A minibinder against a bacterial AraC/XylS-type helix-turn-helix protein

The starting design is a 66-residue minibinder that lays two helices and its N-terminal loop against a bacterial HTH araC/xylS-type domain-containing protein. Every structure and every statement about binding here comes from computation, not from experiment.

Target sequence: MLSPDTHIQKGFNKEQFEELCAWIDEHIQEKIGWSELMNESGFDHLSIQSSFAKYKSTTPMTWIRKRREDFRALRSQSESSVKFQSLLAK

Starting binder sequence: SSYNLSEEEAKNIVRVNIKVLKENIGKDIDEFKLLVKEFKKRRKKYPKFYKELKKTLEEFEKLLSQ

Modelled complex:
């Protein structure tokens, strides 16, 4: 919860946007819909849309789909790396 | 709905959502409809953007019904 004293809501600043993107990555294996995005960020639908349009040039749902694809690719690489590291530890 | 969406922010939201709808060949039409509803609520403030979104939705519904 951010301080209530700092009070003109203009939509996301870059730090808040980056925090939401980090949260998305941490929860990428779970369902992320609009309820989850609004609850986590504290911002409404149009503010979140505006932030993704500004910083990523896409929609939040398209970004989430892309990140899921990215994490699937990374998991395949990580599983190969873990197998290699297991062999070295012997 | 109490926060101030600037003209430039509205333009960016509309442009990006139309772009995504076209790139995904209507896959996101249900998400696009949600945006149309948001701008319908605000059509007195953003009548041009609402008309653009509504026209775009109608074009895609027509294409998808062919």

On the binder's first helix, Ile13 rests against the target's Leu46, Gln49 and Ser50, Val16 against Ala53, Ser57 and Thr58, and Val20 against Thr59. Binder Asn17 hydrogen-bonds to Gln49, and Lys19 to the backbone of Ser57. From the second helix, Asp28 forms a salt bridge with target Arg65, Glu31 meets Trp34 and Met61, and Glu38 and Arg42 lie against Leu46. The binder's N-terminal loop reaches target Asp44, Leu46 and Ser47. Each variant mutates the binder and is compared with the reference, the best design up to that point.

The first variant is N24F/E38R. Binder Asn24 only grazes target Thr62 and Arg65, while Glu38 lies against His45 and Leu46. Predicted binding is much weaker, and the binder has no reliable placement. Either the bulky ring or the charge reversal could be responsible.

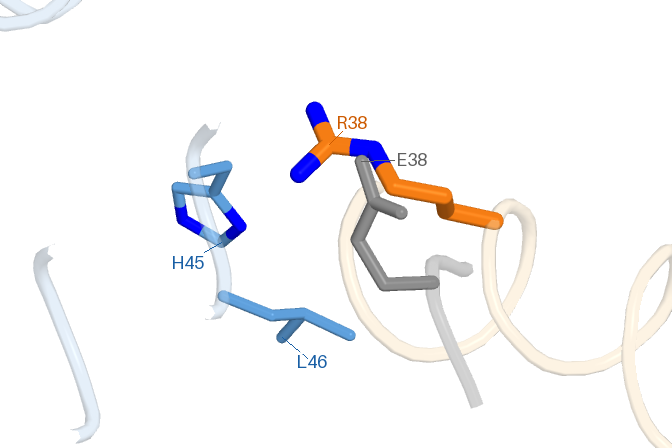
E38R near target His45 and Leu46, overlaid on the reference pose, with the old side chain gray, the new one orange and target residues blue. These views use one predicted model apiece and draw its polar contacts as dashes; the description keeps to bonds found in a majority of the models.

D28E/F39K changes the aspartate paired with target Arg65 and a phenylalanine that brushes target Leu46. The modelled interface deteriorates, leaving no well-defined docking. A longer acid may misalign the salt bridge, or lysine may disturb hydrophobic packing, but the effects cannot be separated.

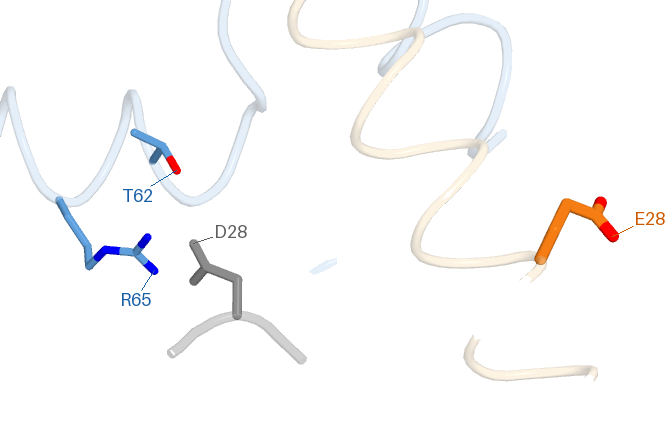
D28E, superposed on the reference pose, with target Thr62 and Arg65.

E38D shortens the acid lying against target His45 and Leu46. Predicted binding is essentially unchanged. Asp38 hydrogen-bonds to His45 and still meets Leu46, and the binder's N-terminus adds contacts with Asp44 and Leu46. These bring no net benefit, so the starting design remains the reference.

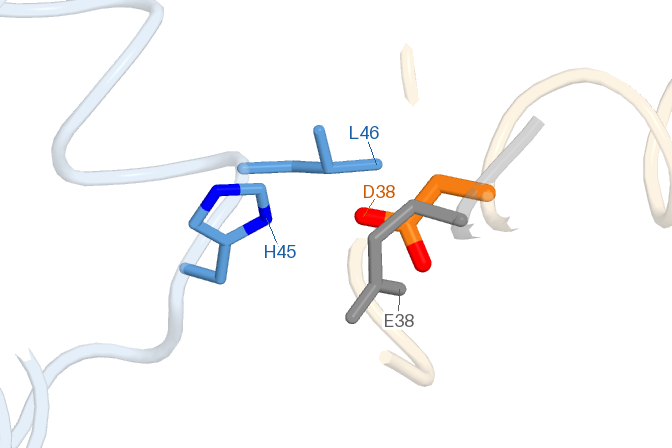
E38D beside target His45 and Leu46.

E9D makes the same shortening in the first helix, where Glu9 just reaches target Ser50. The modelled interface holds level. Asp9 is equally peripheral, which probably explains the indifference.

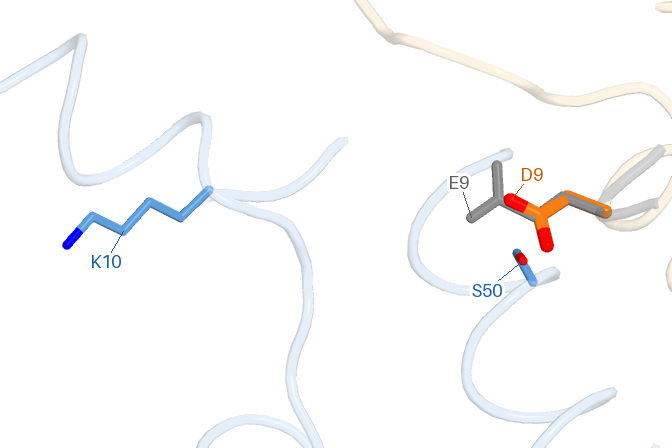
E9D with target Lys10 and Ser50.

V16H replaces the valine seated against target Ala53, Ser57 and Thr58. The result is far weaker predicted binding, with no dependable bound arrangement. This spot, where a target helix runs into a loop, probably cannot accommodate a larger, more polar ring.

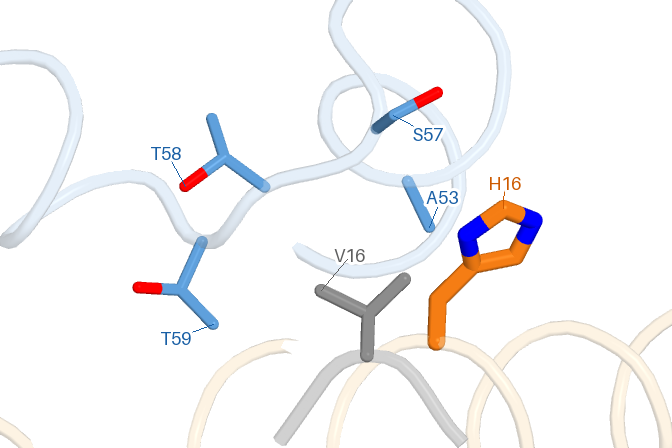
V16H with target Ala53, Ser57, Thr58 and Thr59.

P47G removes a second-helix proline that has no persistent contact with the target. The modelled interface improves, and this variant becomes the reference. Gly47 makes no lasting contact either, but binder Leu35 now settles against target Gln49. Proline restricts the backbone and lacks an amide hydrogen, so removing it may let the helix seat itself better.

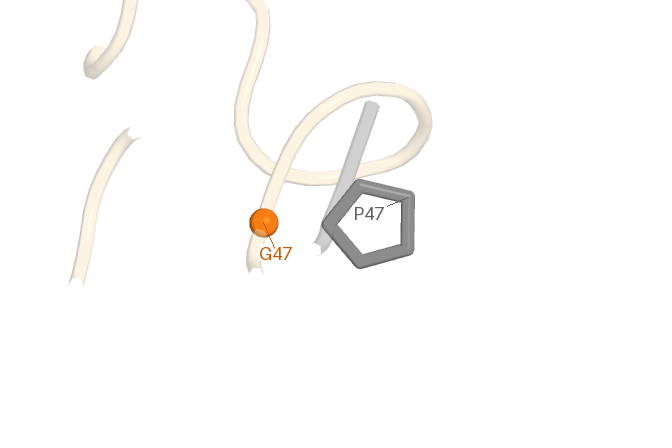
P47G, with no target residue near enough to show.

N17Q lengthens the amide that hydrogen-bonds to target Gln49. Predicted binding weakens. Gln17 lies against target Thr59 without that bond, while binder Leu35 loses Gln49 and Glu38 loses His45. The extra methylene seems to carry the amide past its partner.

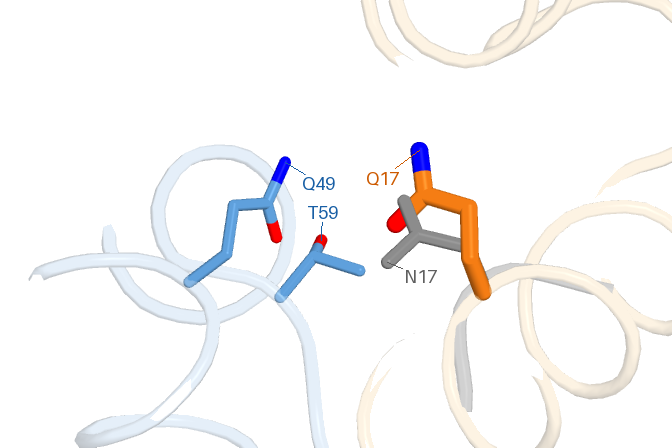
N17Q with target Gln49 and Thr59.

E31V replaces a glutamate that hydrogen-bonds to target Trp34 and leans on Met61. Here the modelled interface deteriorates. Val31 keeps only Met61, and the contact between binder Leu35 and target Gln49 disappears. The lost bond may contribute, but so may valine's β-branched shape, which is awkward in a helix.

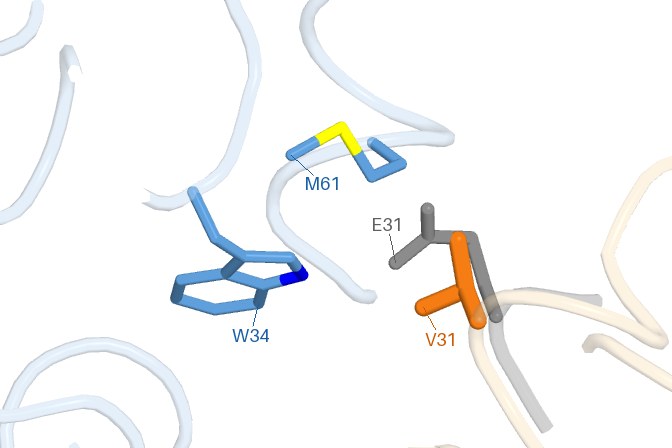
E31V beside target Trp34 and Met61.

V20A/K51E trims the valine resting on target Thr59 and reverses a charge that has no regular target partner. Predicted binding is stronger, and both mutations join P47G in the reference. Ala20 only skims Thr59 and Thr62, while binder Val16 extends its contacts to Thr59 and Tyr3 lies against Ser47. Alanine may allow a closer approach, or Glu51 may improve the charge balance; neither is tested alone.

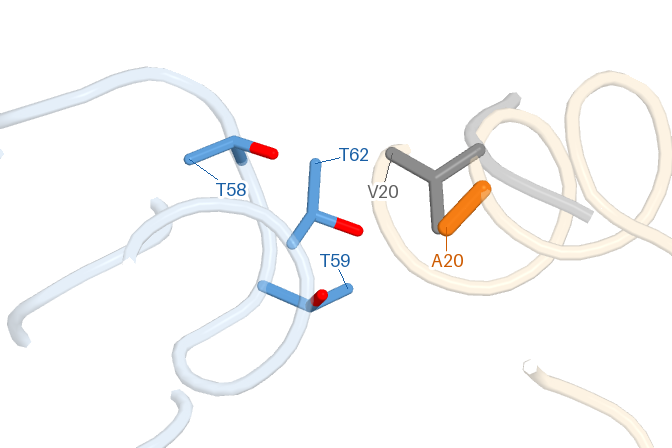
V20A with target Thr58, Thr59 and Thr62.

D28F puts an aromatic ring in place of the acid paired with target Arg65. The modelled interface deteriorates sharply. Phe28 finds target Thr59, but that packing apparently cannot make up for the salt bridge.

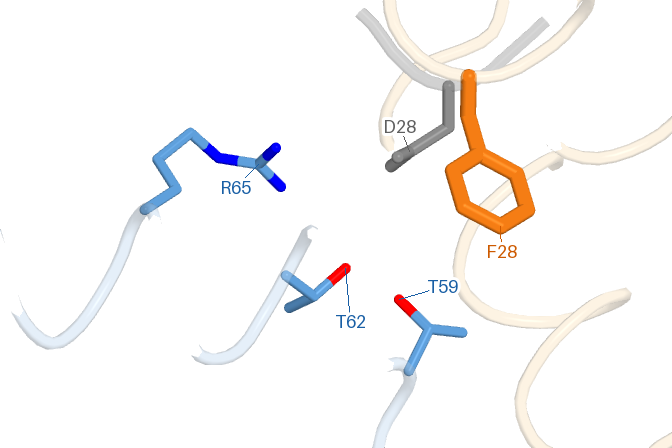
D28F with target Thr59, Thr62 and Arg65.

V16T/D28Q alters the valine covering target Ala53 and Ser57 through Thr59, along with Arg65's partner. Predicted binding is much weaker, and the binder's position becomes uncertain. Threonine brings a hydroxyl into a packing site and glutamine removes the charge, so either or both could be at fault.

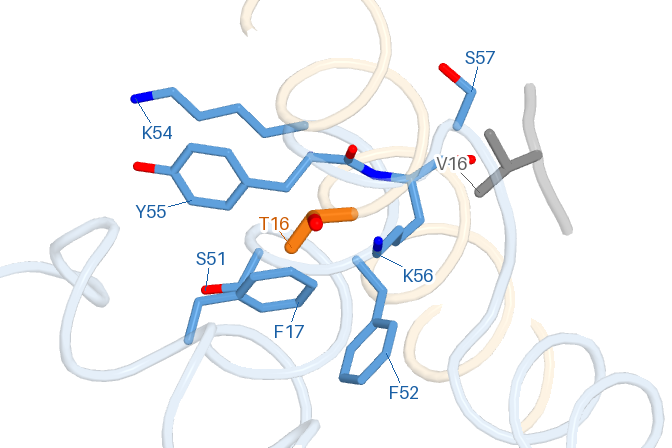
V16T, overlaid on the reference pose, with target residues including Phe52, Tyr55 and Ser57.

I25G strips the side chain from a residue in the loop between the two helices, where Ile25 has no sustained target contact. The modelled interface improves greatly, and the mutation is carried into the reference. Gly25 also stays off the target, while binder Phe39 gains target Leu46 and Tyr3 leaves Ser47. Those shifts hardly explain so large a gain. Glycine may permit a turn that presents the helices better.

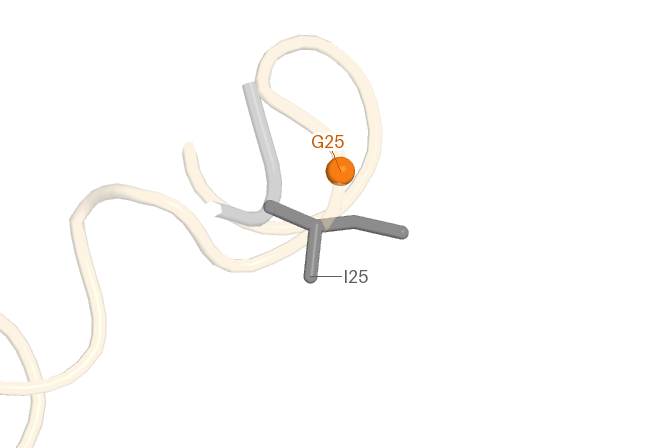
I25G, with no target residue within drawing range.

L5I swaps the loop leucine touching target Leu46 for its isomer. There is no appreciable change in predicted binding. Ile5 keeps Leu46, binder Glu9 gains a hydrogen bond to Ser50, and Leu35 reaches His45. Either aliphatic shape seems adequate, and the reference keeps leucine.

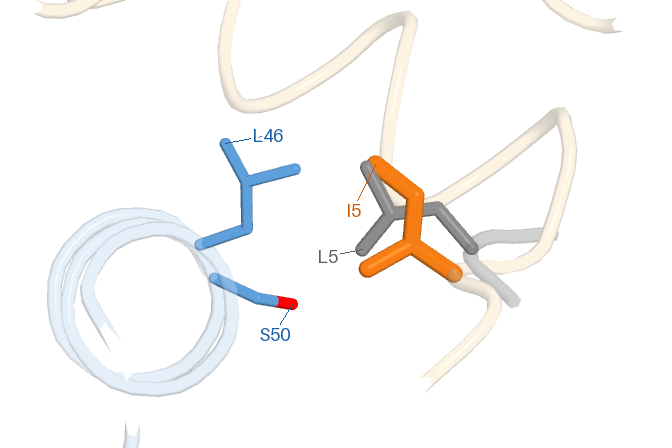
L5I with target Leu46 and Ser50.

E31A truncates Glu31, which in this reference rests on target Met61 without the earlier bond to Trp34. The modelled interface is about as good as before, although Ala31 only brushes those two residues. The glutamate thus looks dispensable, suggesting that valine's problem is its shape, though that mutation belongs to an earlier reference.

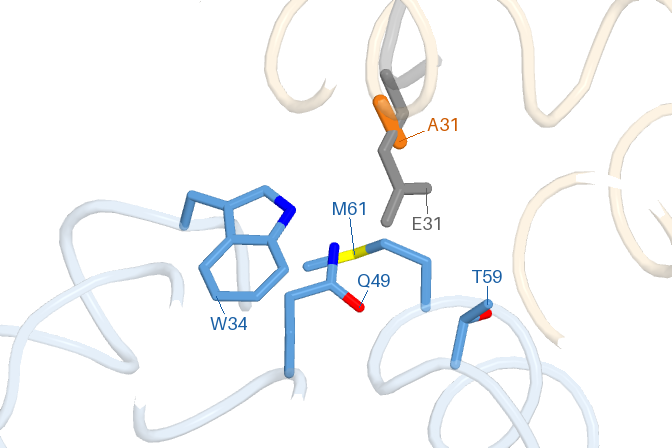
E31A with target Trp34, Gln49, Thr59 and Met61.

L35M/R42Q changes the leucine against target Gln49 and the arginine against target Leu46. Predicted binding comes out weaker. Met35 touches both target residues, but Gln42 scarcely reaches Leu46 and binder Phe39 loses it. Poorer coverage of Leu46 is a plausible cause, though neither mutation can be singled out.

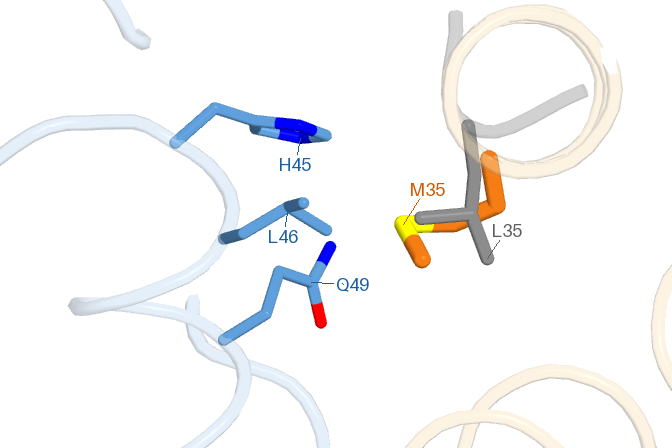
L35M with target His45, Leu46 and Gln49.

E38Q neutralizes the glutamate lying across target His45 and Leu46. The modelled interface neither improves nor deteriorates. Gln38 keeps both contacts, while binder Tyr3 regains Ser47 and Phe39 slips off Leu46. Together with E38D, this suggests that packing here needs neither a negative charge nor an exact length.

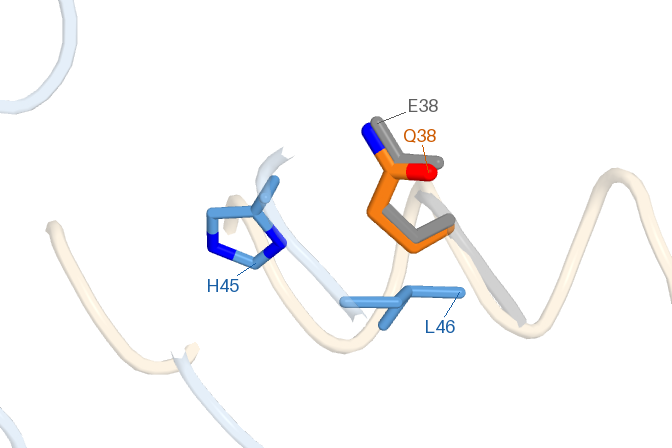
E38Q beside target His45 and Leu46.

Y3Q replaces a tyrosine that now only grazes target Asp44. Predicted binding stays much the same. Gln3 makes glancing contact with Asp44 and Leu46, consistent with a loosely held terminus that contributes little.

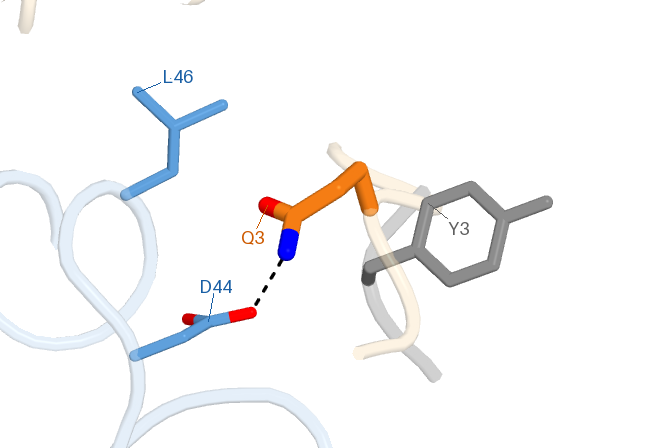
Y3Q with target Asp44 and Leu46.

E31D shortens the acid resting on target Met61. This leaves the modelled interface on a par with the reference. Asp31 keeps Met61 and hydrogen-bonds to Trp34, and binder Lys27 makes a backbone hydrogen bond to Arg65, while Phe39 loses Leu46. The changes may offset one another, or these polar bonds may simply be worth little.

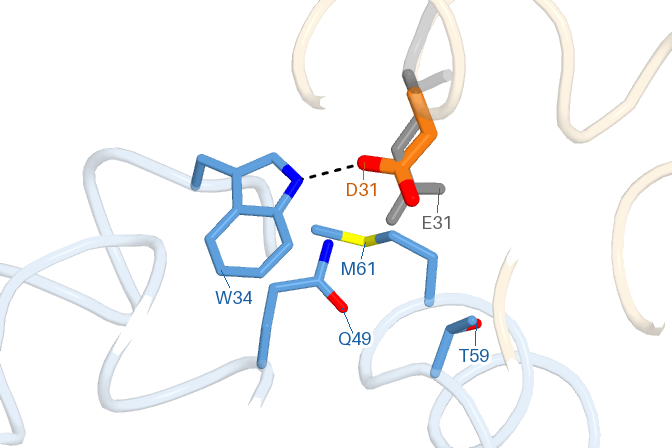
E31D with target Trp34, Gln49, Thr59 and Met61.

The best design overall is V20A/I25G/P47G/K51E, with a confidently modelled interface and far stronger predicted binding than the start.

Final binder sequence: SSYNLSEEEAKNIVRVNIKALKENGGKDIDEFKLLVKEFKKRRKKYGKFYEELKKTLEEFEKLLSQ

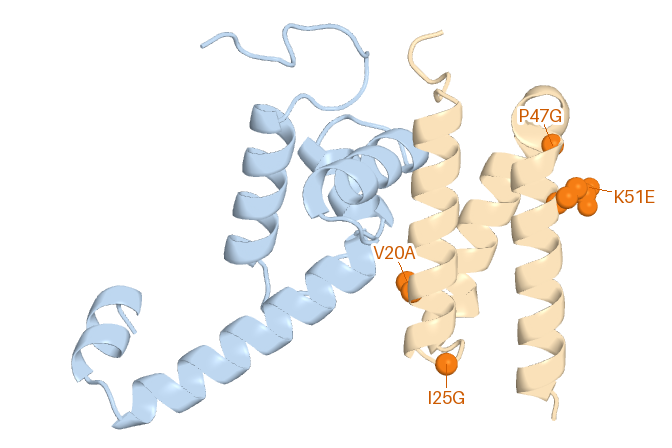
The final complex, with the target pale blue, the binder pale orange and side chains that differ from the start as orange spheres.

The predictions favor a binder with a compact nonpolar side chain, Val16, against target Ala53 and the Ser57 to Thr59 loop, a short amide, Asn17, bonded to target Gln49, and an acid, Asp28, paired with target Arg65. In the best model, binder Leu5, Glu38, Phe39 and Arg42 surround target Leu46, while Ile13 and Leu35 meet Gln49, although Ile13 is never varied. There is latitude at binder positions 3 and 9, for isoleucine at 5, for alanine or aspartate at 31, and for aspartate or glutamine at 38.

The predictions disfavor histidine at binder position 16, a longer amide at 17, an aromatic ring at 28 and valine at 31, and extra hydrogen bonds do not by themselves help. Every gain comes from variants that trim a side chain or change residues away from the interface. What the models favor, then, is keeping the central contacts, with glycine at 25 and 47 and the Ala20/Glu51 pair, probably because these let the two helices settle onto the target.